The binder covered a largely β-stranded surface of a DUF3060 domain-containing protein from Actinomadura, where exposed backbone ran among small and hydrophobic side chains.

Target: MPDGPSSDAASKAEAGKPAAKPKSQPKSQPKDKSRPVAKDGTNVHACLDARCEVEVRNGQEIQLDGRYGVEEIEVELNGGQATLFVRGNGSTAIASMATTQPGPATAINGVRISAYQVDHDRIILNISHA

Starting minibinder, 70 residues: NSKLFDVKIVGDGPAPLHMLQINDDDDDEFYYYIYRPNSKGKLELVRKKRISKEDIEEVIKYMQEEFAEQ

Structure prediction before any mutation:
């Protein structure tokens, strides 16, 4: 049975009061400063529409549905740099860039791809389209 | 012809970026681009070179391992 484990971080809220209570500023944000966490975890299926943030490993392939002409992104890591193999419709673009700090990205048919290394063989890919 | 990628570099960075574009429909149209940061940290194109089909594998290997300036 596919039953996702529920997250237990619900804050204690006394429901039932109208908006008459003063708005306390909620400061109970998760502590994610020690290591960046991808919004979509390792679920690379989230990238099908070219809008995702996923953690991937060296050599992993990410499938897109091709709506912008990009069908696949493959990632290869080497020593603080990533090489992105971007494929679609008989074309390939290969970009190699440093992943040790956020900053540059390549945009292929408007699909913006950036990579930031979070571990020896793991990166977070951020994919978007304007 | 067919579906060439529209390729752009977005954002700034302190390190070079290398790009190779391959189009299977145009067997002889392989272009290699090197971008380097200028004094303001903006990546700008400093080299564009046509690559023969027989050199592609070696160029890819170079891009994957480490960029040495010539």
């Amino acid at each position: 049975m596919p039953d996702g484990p529920s997250s237990d971080a619900a804050s204690k809220a006394e429901a039932g009061k109208p908006a008459a209570k003063p708005k306390s500023q909620p400061k109970s944000q998760p502590k994610d400063k020690s290591r960046p966490v991808a919004k979509d975890g390792t679920n690379v299926h989230a990238c099908l529409d070219a809008r995702c943030e996923v953690e991937v490993r060296n050599g992993q392939e990410i499938q897109l549905d091709g709506r912008y002409g990009v069908e696949e992104i493959e990632v290869e890591l080497n020593g603080g740099q990533a090489t992105l193999f971007v494929r679609g419709n008989g074309s390939t673009a290969i970009a190699s860039m440093a992943t040790t700090q956020p900053g540059p990205a390549t945009a292929i048919n408007g699909v913006r791809i950036s990579a930031y290394q979070v571990d020896h063989d793991r990166i977070i890919l951020n994919i978007s389209h304007a | 012809n067919s579906k060439l990628f529209d390729v752009k570099i977005v954002g700034d960075g302190p390190a070079p970026l290398h790009m190779l574009q391959i189009n299977d429909d145009d067997d002889d149209e392989f272009y290699y681009y090197i971008y380097r940061p200028n004094s303001k940290g903006k990546l700008e194109l400093v080299r564009k070179k046509r690559i023969s089909k027989e050199d592609i594998e070696e160029v890819i290997k170079y891009m994957q391992e480490e960029f040495a300036e010539q």

The binder's first strand paired with target Ala105 and Ala107, and its second with target Thr92, Ile94 and Ser96. Its helix lay over target Gln81, Thr83 and Phe85. All structures and binding outcomes here came from computation, and none from measurement. Each mutant was made from and compared with the working design, initially the starting sequence.

## Mutant 1

M19I replaced a second-strand methionine resting on target Ala95, and Q70N a terminal glutamine without lasting contact. The pair was predicted to be tolerated, but was not adopted. Ile19 still met Ala95, suggesting that either hydrophobic shape fitted.

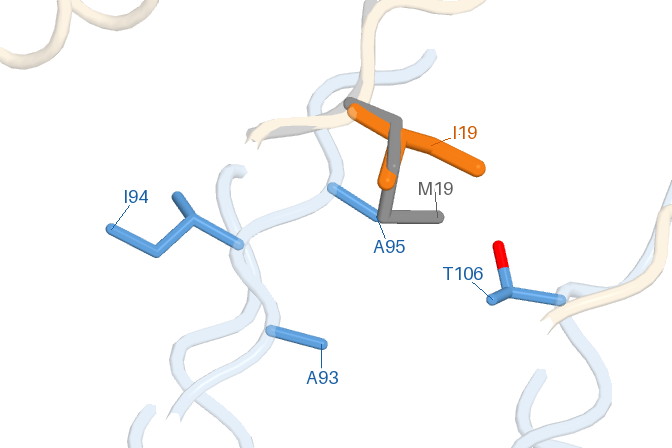
M19I is shown with the old side chain gray, the new one orange, and target Ala93, Ile94, Ala95 and Thr106 blue. The close-ups each come from a single predicted structure, whose polar contacts are dashed; the text follows the consensus of the predictions, so the two can differ.

## Mutant 2

L20P changed a strand leucine that lay against target Ile94 and paired with its backbone; I60L changed a helix residue touching target Phe85 and Ile94. The mutant was far inferior by the score and could not be placed reliably. Proline lacks an amide hydrogen and may have disrupted strand pairing, although its effect was not isolated.

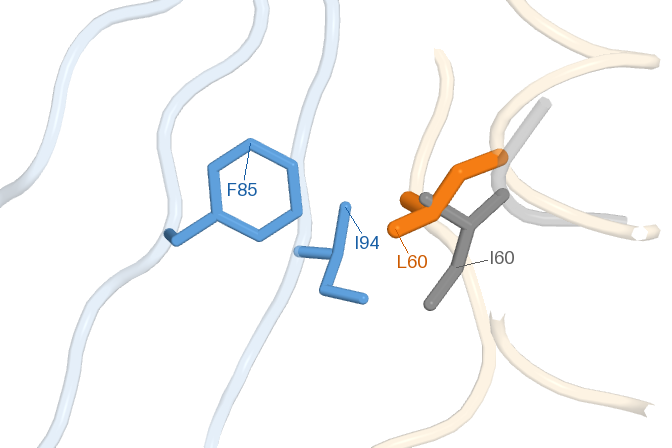
The I60L site is shown with target Phe85 and Ile94.

## Mutant 3

K8I replaced a first-strand lysine hydrogen-bonded to target Thr106 and Ala107, and Q21H a second-strand glutamine grazing target Thr92 and Ala93. The substitutions were predicted to be damaging. His21 stayed peripheral, while Ile8 kept the Ala107 bond but lost that to Thr106, a possible cause.

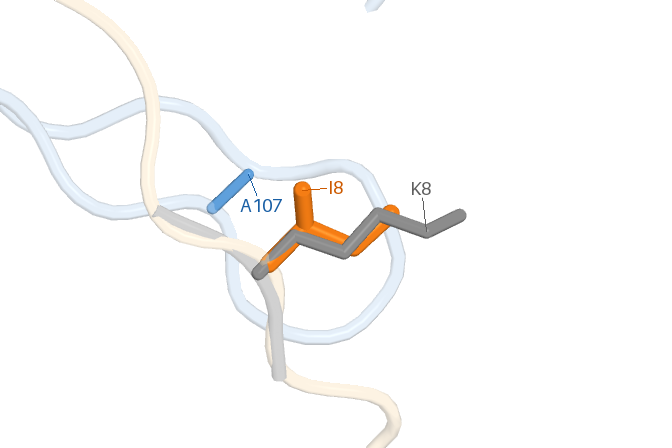
K8I appears beside target Ala107.

## Mutant 4

M19I, over target Ala95, was combined with F67L, where phenylalanine just beyond the helix touched target Gln81 and Ser96. The score was essentially unchanged. Leu67 kept both partners and reached target Met97, so the ring seemed dispensable.

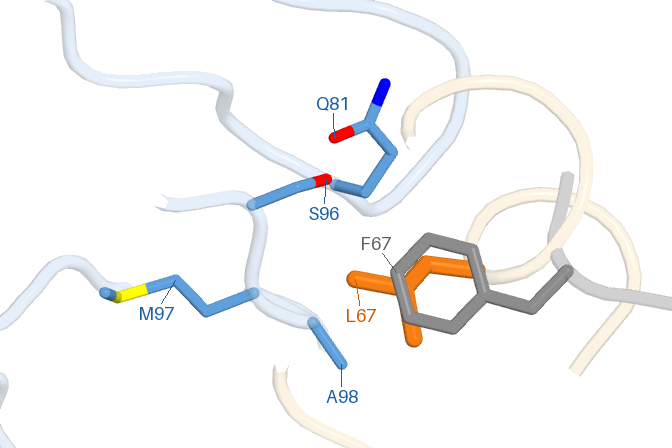
F67L is shown near target Gln81, Ser96 and Met97, with the old binder laid onto the new pose.

## Mutant 5

D6N altered a loop aspartate backbone-bonded to target Asn109, and N23Y a strand asparagine skimming target Gly90 and Ser91. This mutant was inferior by the score. Local contacts persisted, but the helix lost hydrogen bonds to target Asn78 and Gln81, for no evident reason.

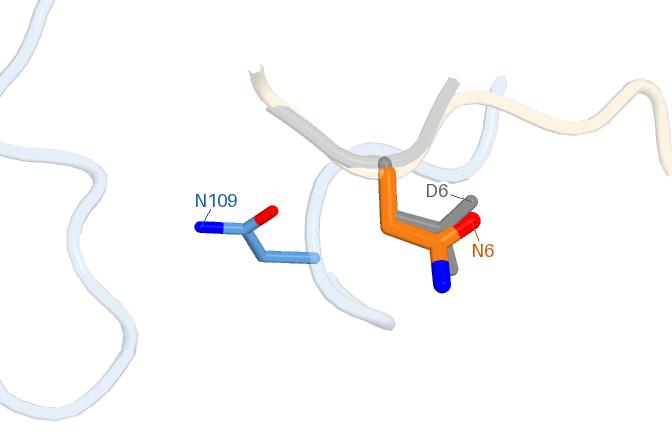
D6N is drawn with target Asn109.

## Mutant 6

D12T and D24E replaced loop aspartates, the first brushing target Gly103 and Pro104, the second nestled against target Gly90 and bonded to its backbone. The pair was predicted to be advantageous and entered the working design. Thr12 remained marginal and Glu24 kept only the backbone bond, so the contacts did not explain the gain.

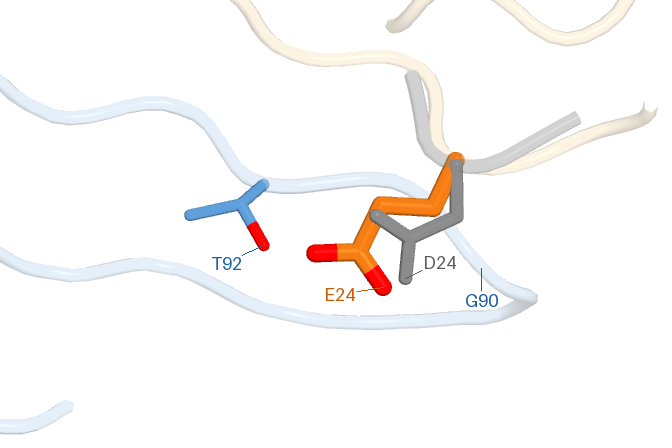
D24E appears with target Gly90 and Thr92.

## Mutant 7

F5L shrank a loop phenylalanine lodged among target Val86 to Gly88, Ser91 to Ala93, and Ile108. L17F enlarged a strand leucine touching target Met97 and Pro104. The result was inferior by the score. Leu5 lost Val86, Arg87 and Thr92, while Phe17 exchanged Pro104 for target Ala95 and Ser96; either change could have loosened the fit.

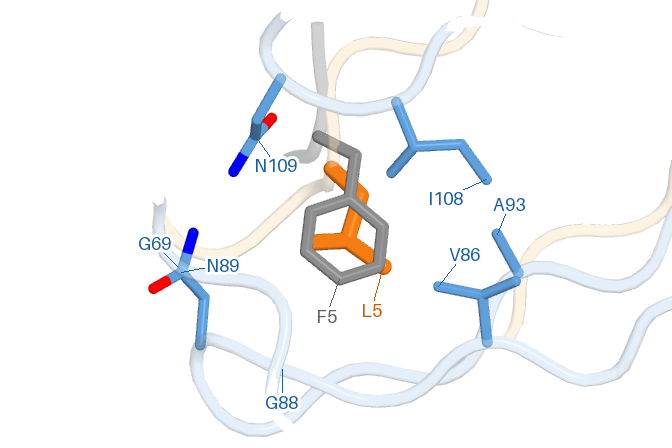
F5L is shown among target Val86, Gly88, Ala93 and Ile108.

## Mutant 8

E24K reversed a charge beside target Gly90, and Q64S shortened a helix glutamine that now hydrogen-bonded to target Glu76 and leaned on Thr83. The combination was predicted to be damaging. The binder shifted, both new residues made only glancing contact, and its His18 lost the backbone bond to target Ser96. Serine was probably too short to reach Glu76.

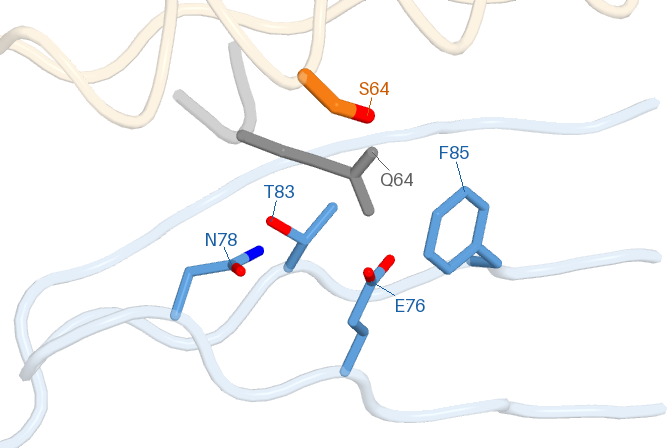
Q64S appears with target Glu76, Asn78, Thr83 and Phe85.

## Mutant 9

G13L added bulk to a loop glycine just reaching target Pro104, and L17M replaced the leucine on target Met97 and Pro104. The mutant was markedly inferior by the score. Leu13 settled against Pro104, but Met17 and binder Leu43 lost close packing, perhaps through crowding or methionine's flexibility.

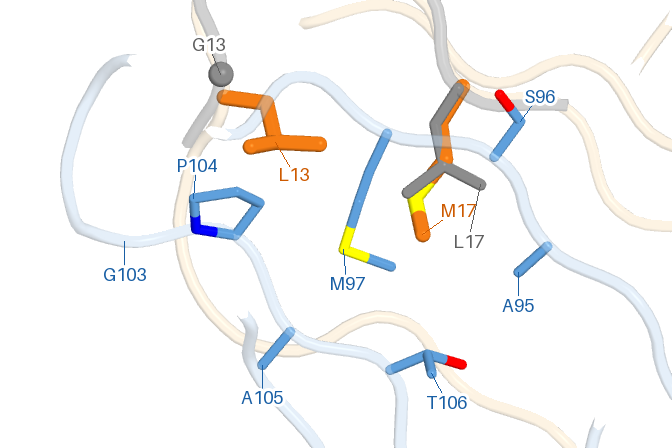
L17M and G13L are shown near target Ala95, Met97, Pro104 and Thr106.

## Mutant 10

G13S changed the same glycine near target Pro104, together with M19I over target Ala95. The pair was predicted to be strongly advantageous, and both were carried forward. Ser13 rested on Pro104, binder Pro14 gained target Thr100, and Ile19 retained Ala95. M19I had appeared in two neutral mutants, hinting at a better-seated loop, but neither substitution was tested alone.

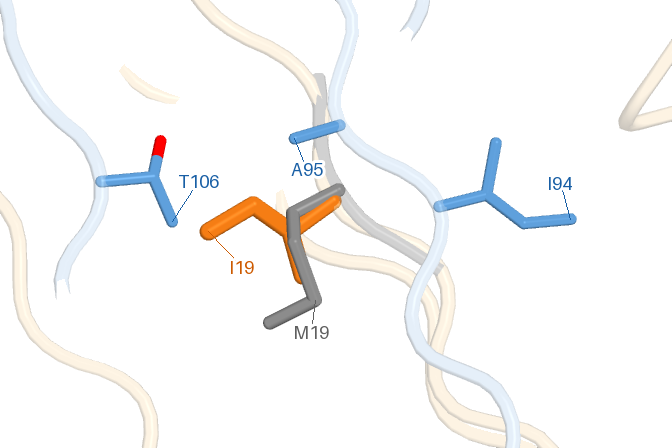
M19I is drawn with target Ile94, Ala95 and Thr106.

## Mutant 11

F5T removed the ring lying among target Val86, Ala93 and Ile108, and F67I the ring on target Gln81. The changes were predicted to be severely damaging. Ile67 kept Gln81, whereas Thr5 made only a backbone hydrogen bond to target Asn109. Binder Leu4 gained contact with Val86, but apparently could not replace Phe5's broad packing.

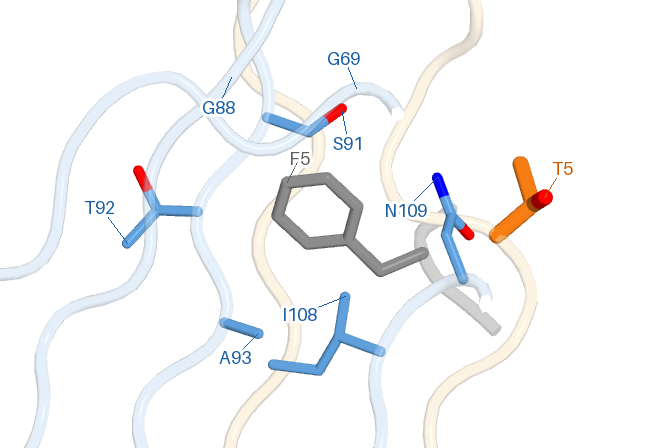
F5T appears among target Gly88, Ala93, Ile108 and Asn109.

## Mutant 12

In the second strand, H18F replaced a histidine backbone-paired with target Ser96, and N23D an asparagine loosely adjoining target Gly90 and Ser91. The mutant was far inferior by the score. Phe18 kept the pairing and added packing, but binder Pro14 and Leu17 lost contacts spanning target Ala98, Thr100 and Pro104, which may have outweighed it.

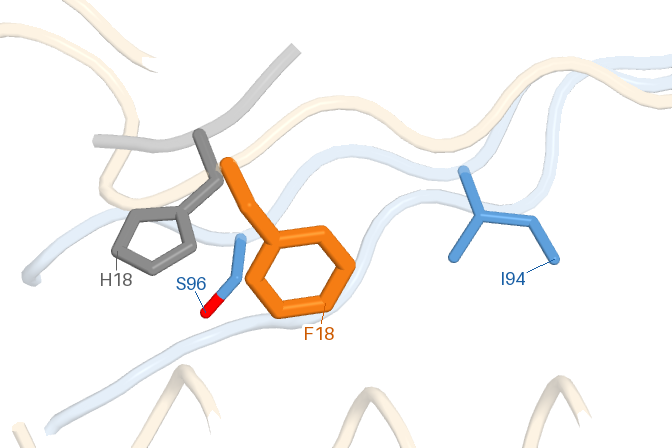
H18F is shown beside target Ile94 and Ser96.

## Mutant 13

Q64R replaced the glutamine on target Glu76 and Thr83, and F67L the phenylalanine on target Gln81. The pair was predicted to be tolerated, leaving the working design unchanged. Arg64 formed a salt bridge with Glu76, possibly offset by Leu67's looser contact and binder Ile60's release of target Phe85.

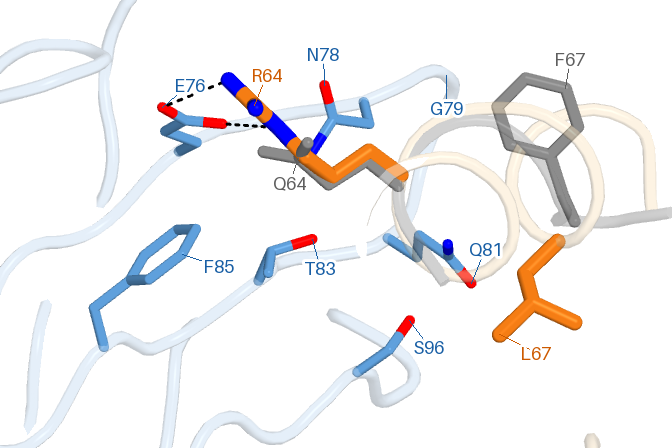
Q64R and F67L appear with target Glu76, Gln81, Thr83, Phe85 and Ser96.

## Mutant 14

L20I changed the leucine on target Ile94, and F67I the ring on target Gln81. The mutant was comparable by the score and was not kept. Ile20 lost packing but preserved the backbone bond, and new contacts from binder Ile22 and Glu24 to target Thr92 may have compensated.

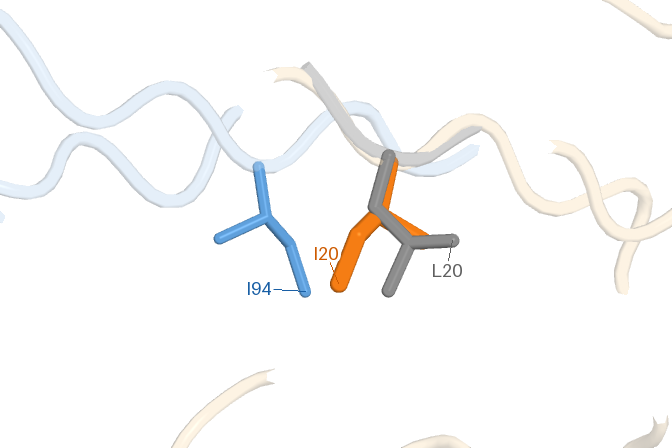
L20I is drawn beside target Ile94.

## Mutant 15

K8E reversed the charge of the lysine paired with target Ala107, again alongside F67I at target Gln81. The substitutions were predicted to be tolerated, but were not retained. Both contacts survived, consistent with position 8 acting mainly through its backbone.

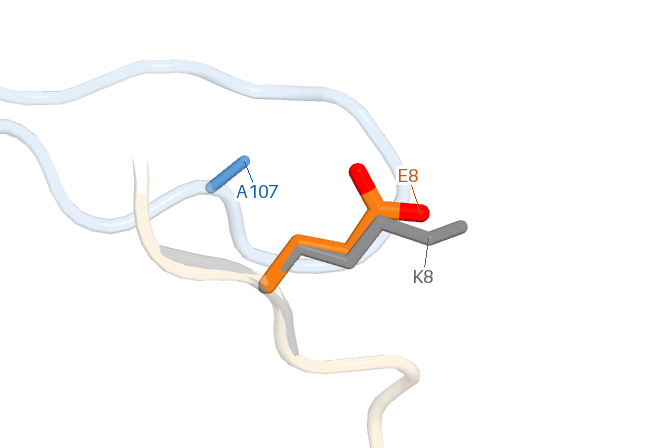
K8E is shown with target Ala107.

## Mutant 16

S13V replaced the serine on target Pro104, and Q64R the glutamine on target Glu76 and Thr83. The result was greatly inferior by the score. Arg64 again bridged to Glu76, but Val13 found no stable partner and binder Pro14 left target Thr100. Since Arg64 had occurred in a tolerated mutant, the branched valine was the likelier cause.

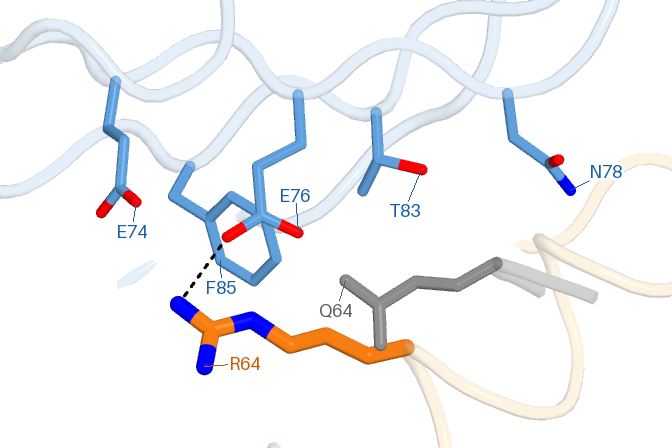
Q64R appears near target Glu76, Thr83 and Phe85.

## Mutant 17

L17I altered the leucine on target Met97 and Pro104, and E24Y the glutamate backbone-bonded to target Gly90. The pair was predicted to be highly damaging. Ile17 kept both partners, but Tyr24 lost the bond and binder Pro14 lost target Thr100, suggesting loosening at both ends of the second strand.

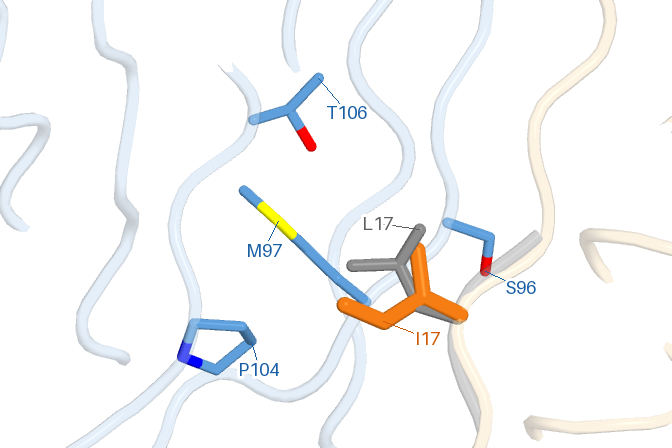
L17I is shown with target Ser96, Met97, Pro104 and Thr106.

## The resulting design

Mutant 10, carrying D12T, G13S, M19I and D24E, was the best overall. It was far superior to the start by the score, with a confidently predicted interface.

Final sequence: NSKLFDVKIVGTSPAPLHILQINEDDDDEFYYYIYRPNSKGKLELVRKKRISKEDIEEVIKYMQEEFAEQ

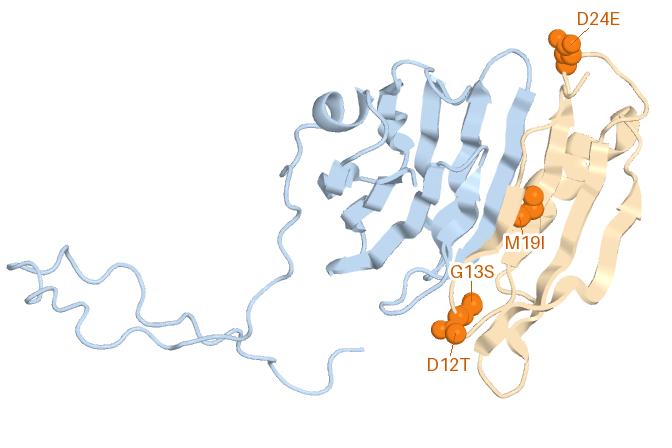
The final complex is shown with the target pale blue, the binder pale orange, and side chains differing from the start as orange spheres.

The predictions favored a binder whose backbone paired with the target along Gly90 to Ser96 and Ala105 to Asn109. On that framework, they favored a large aromatic ring at binder position 5, leucine at 17, and aliphatic side chains at 19 and 20. Small, polar Ser13 and acidic Glu24 belonged to the best combination, though neither was isolated. In the helix, Ile60 and Met63 covered target Ile94, and position 64 appeared to need a long hydrogen-bond donor for target Glu76. Position 67 accepted leucine or isoleucine.

The predictions disfavored mutants with proline in the paired strand, smaller residues at 5 or 64, leucine or valine at 13, lysine or tyrosine at 24, or any tested replacement at 17, 18 or 23. Each of these cautions rested on substitutions made in pairs.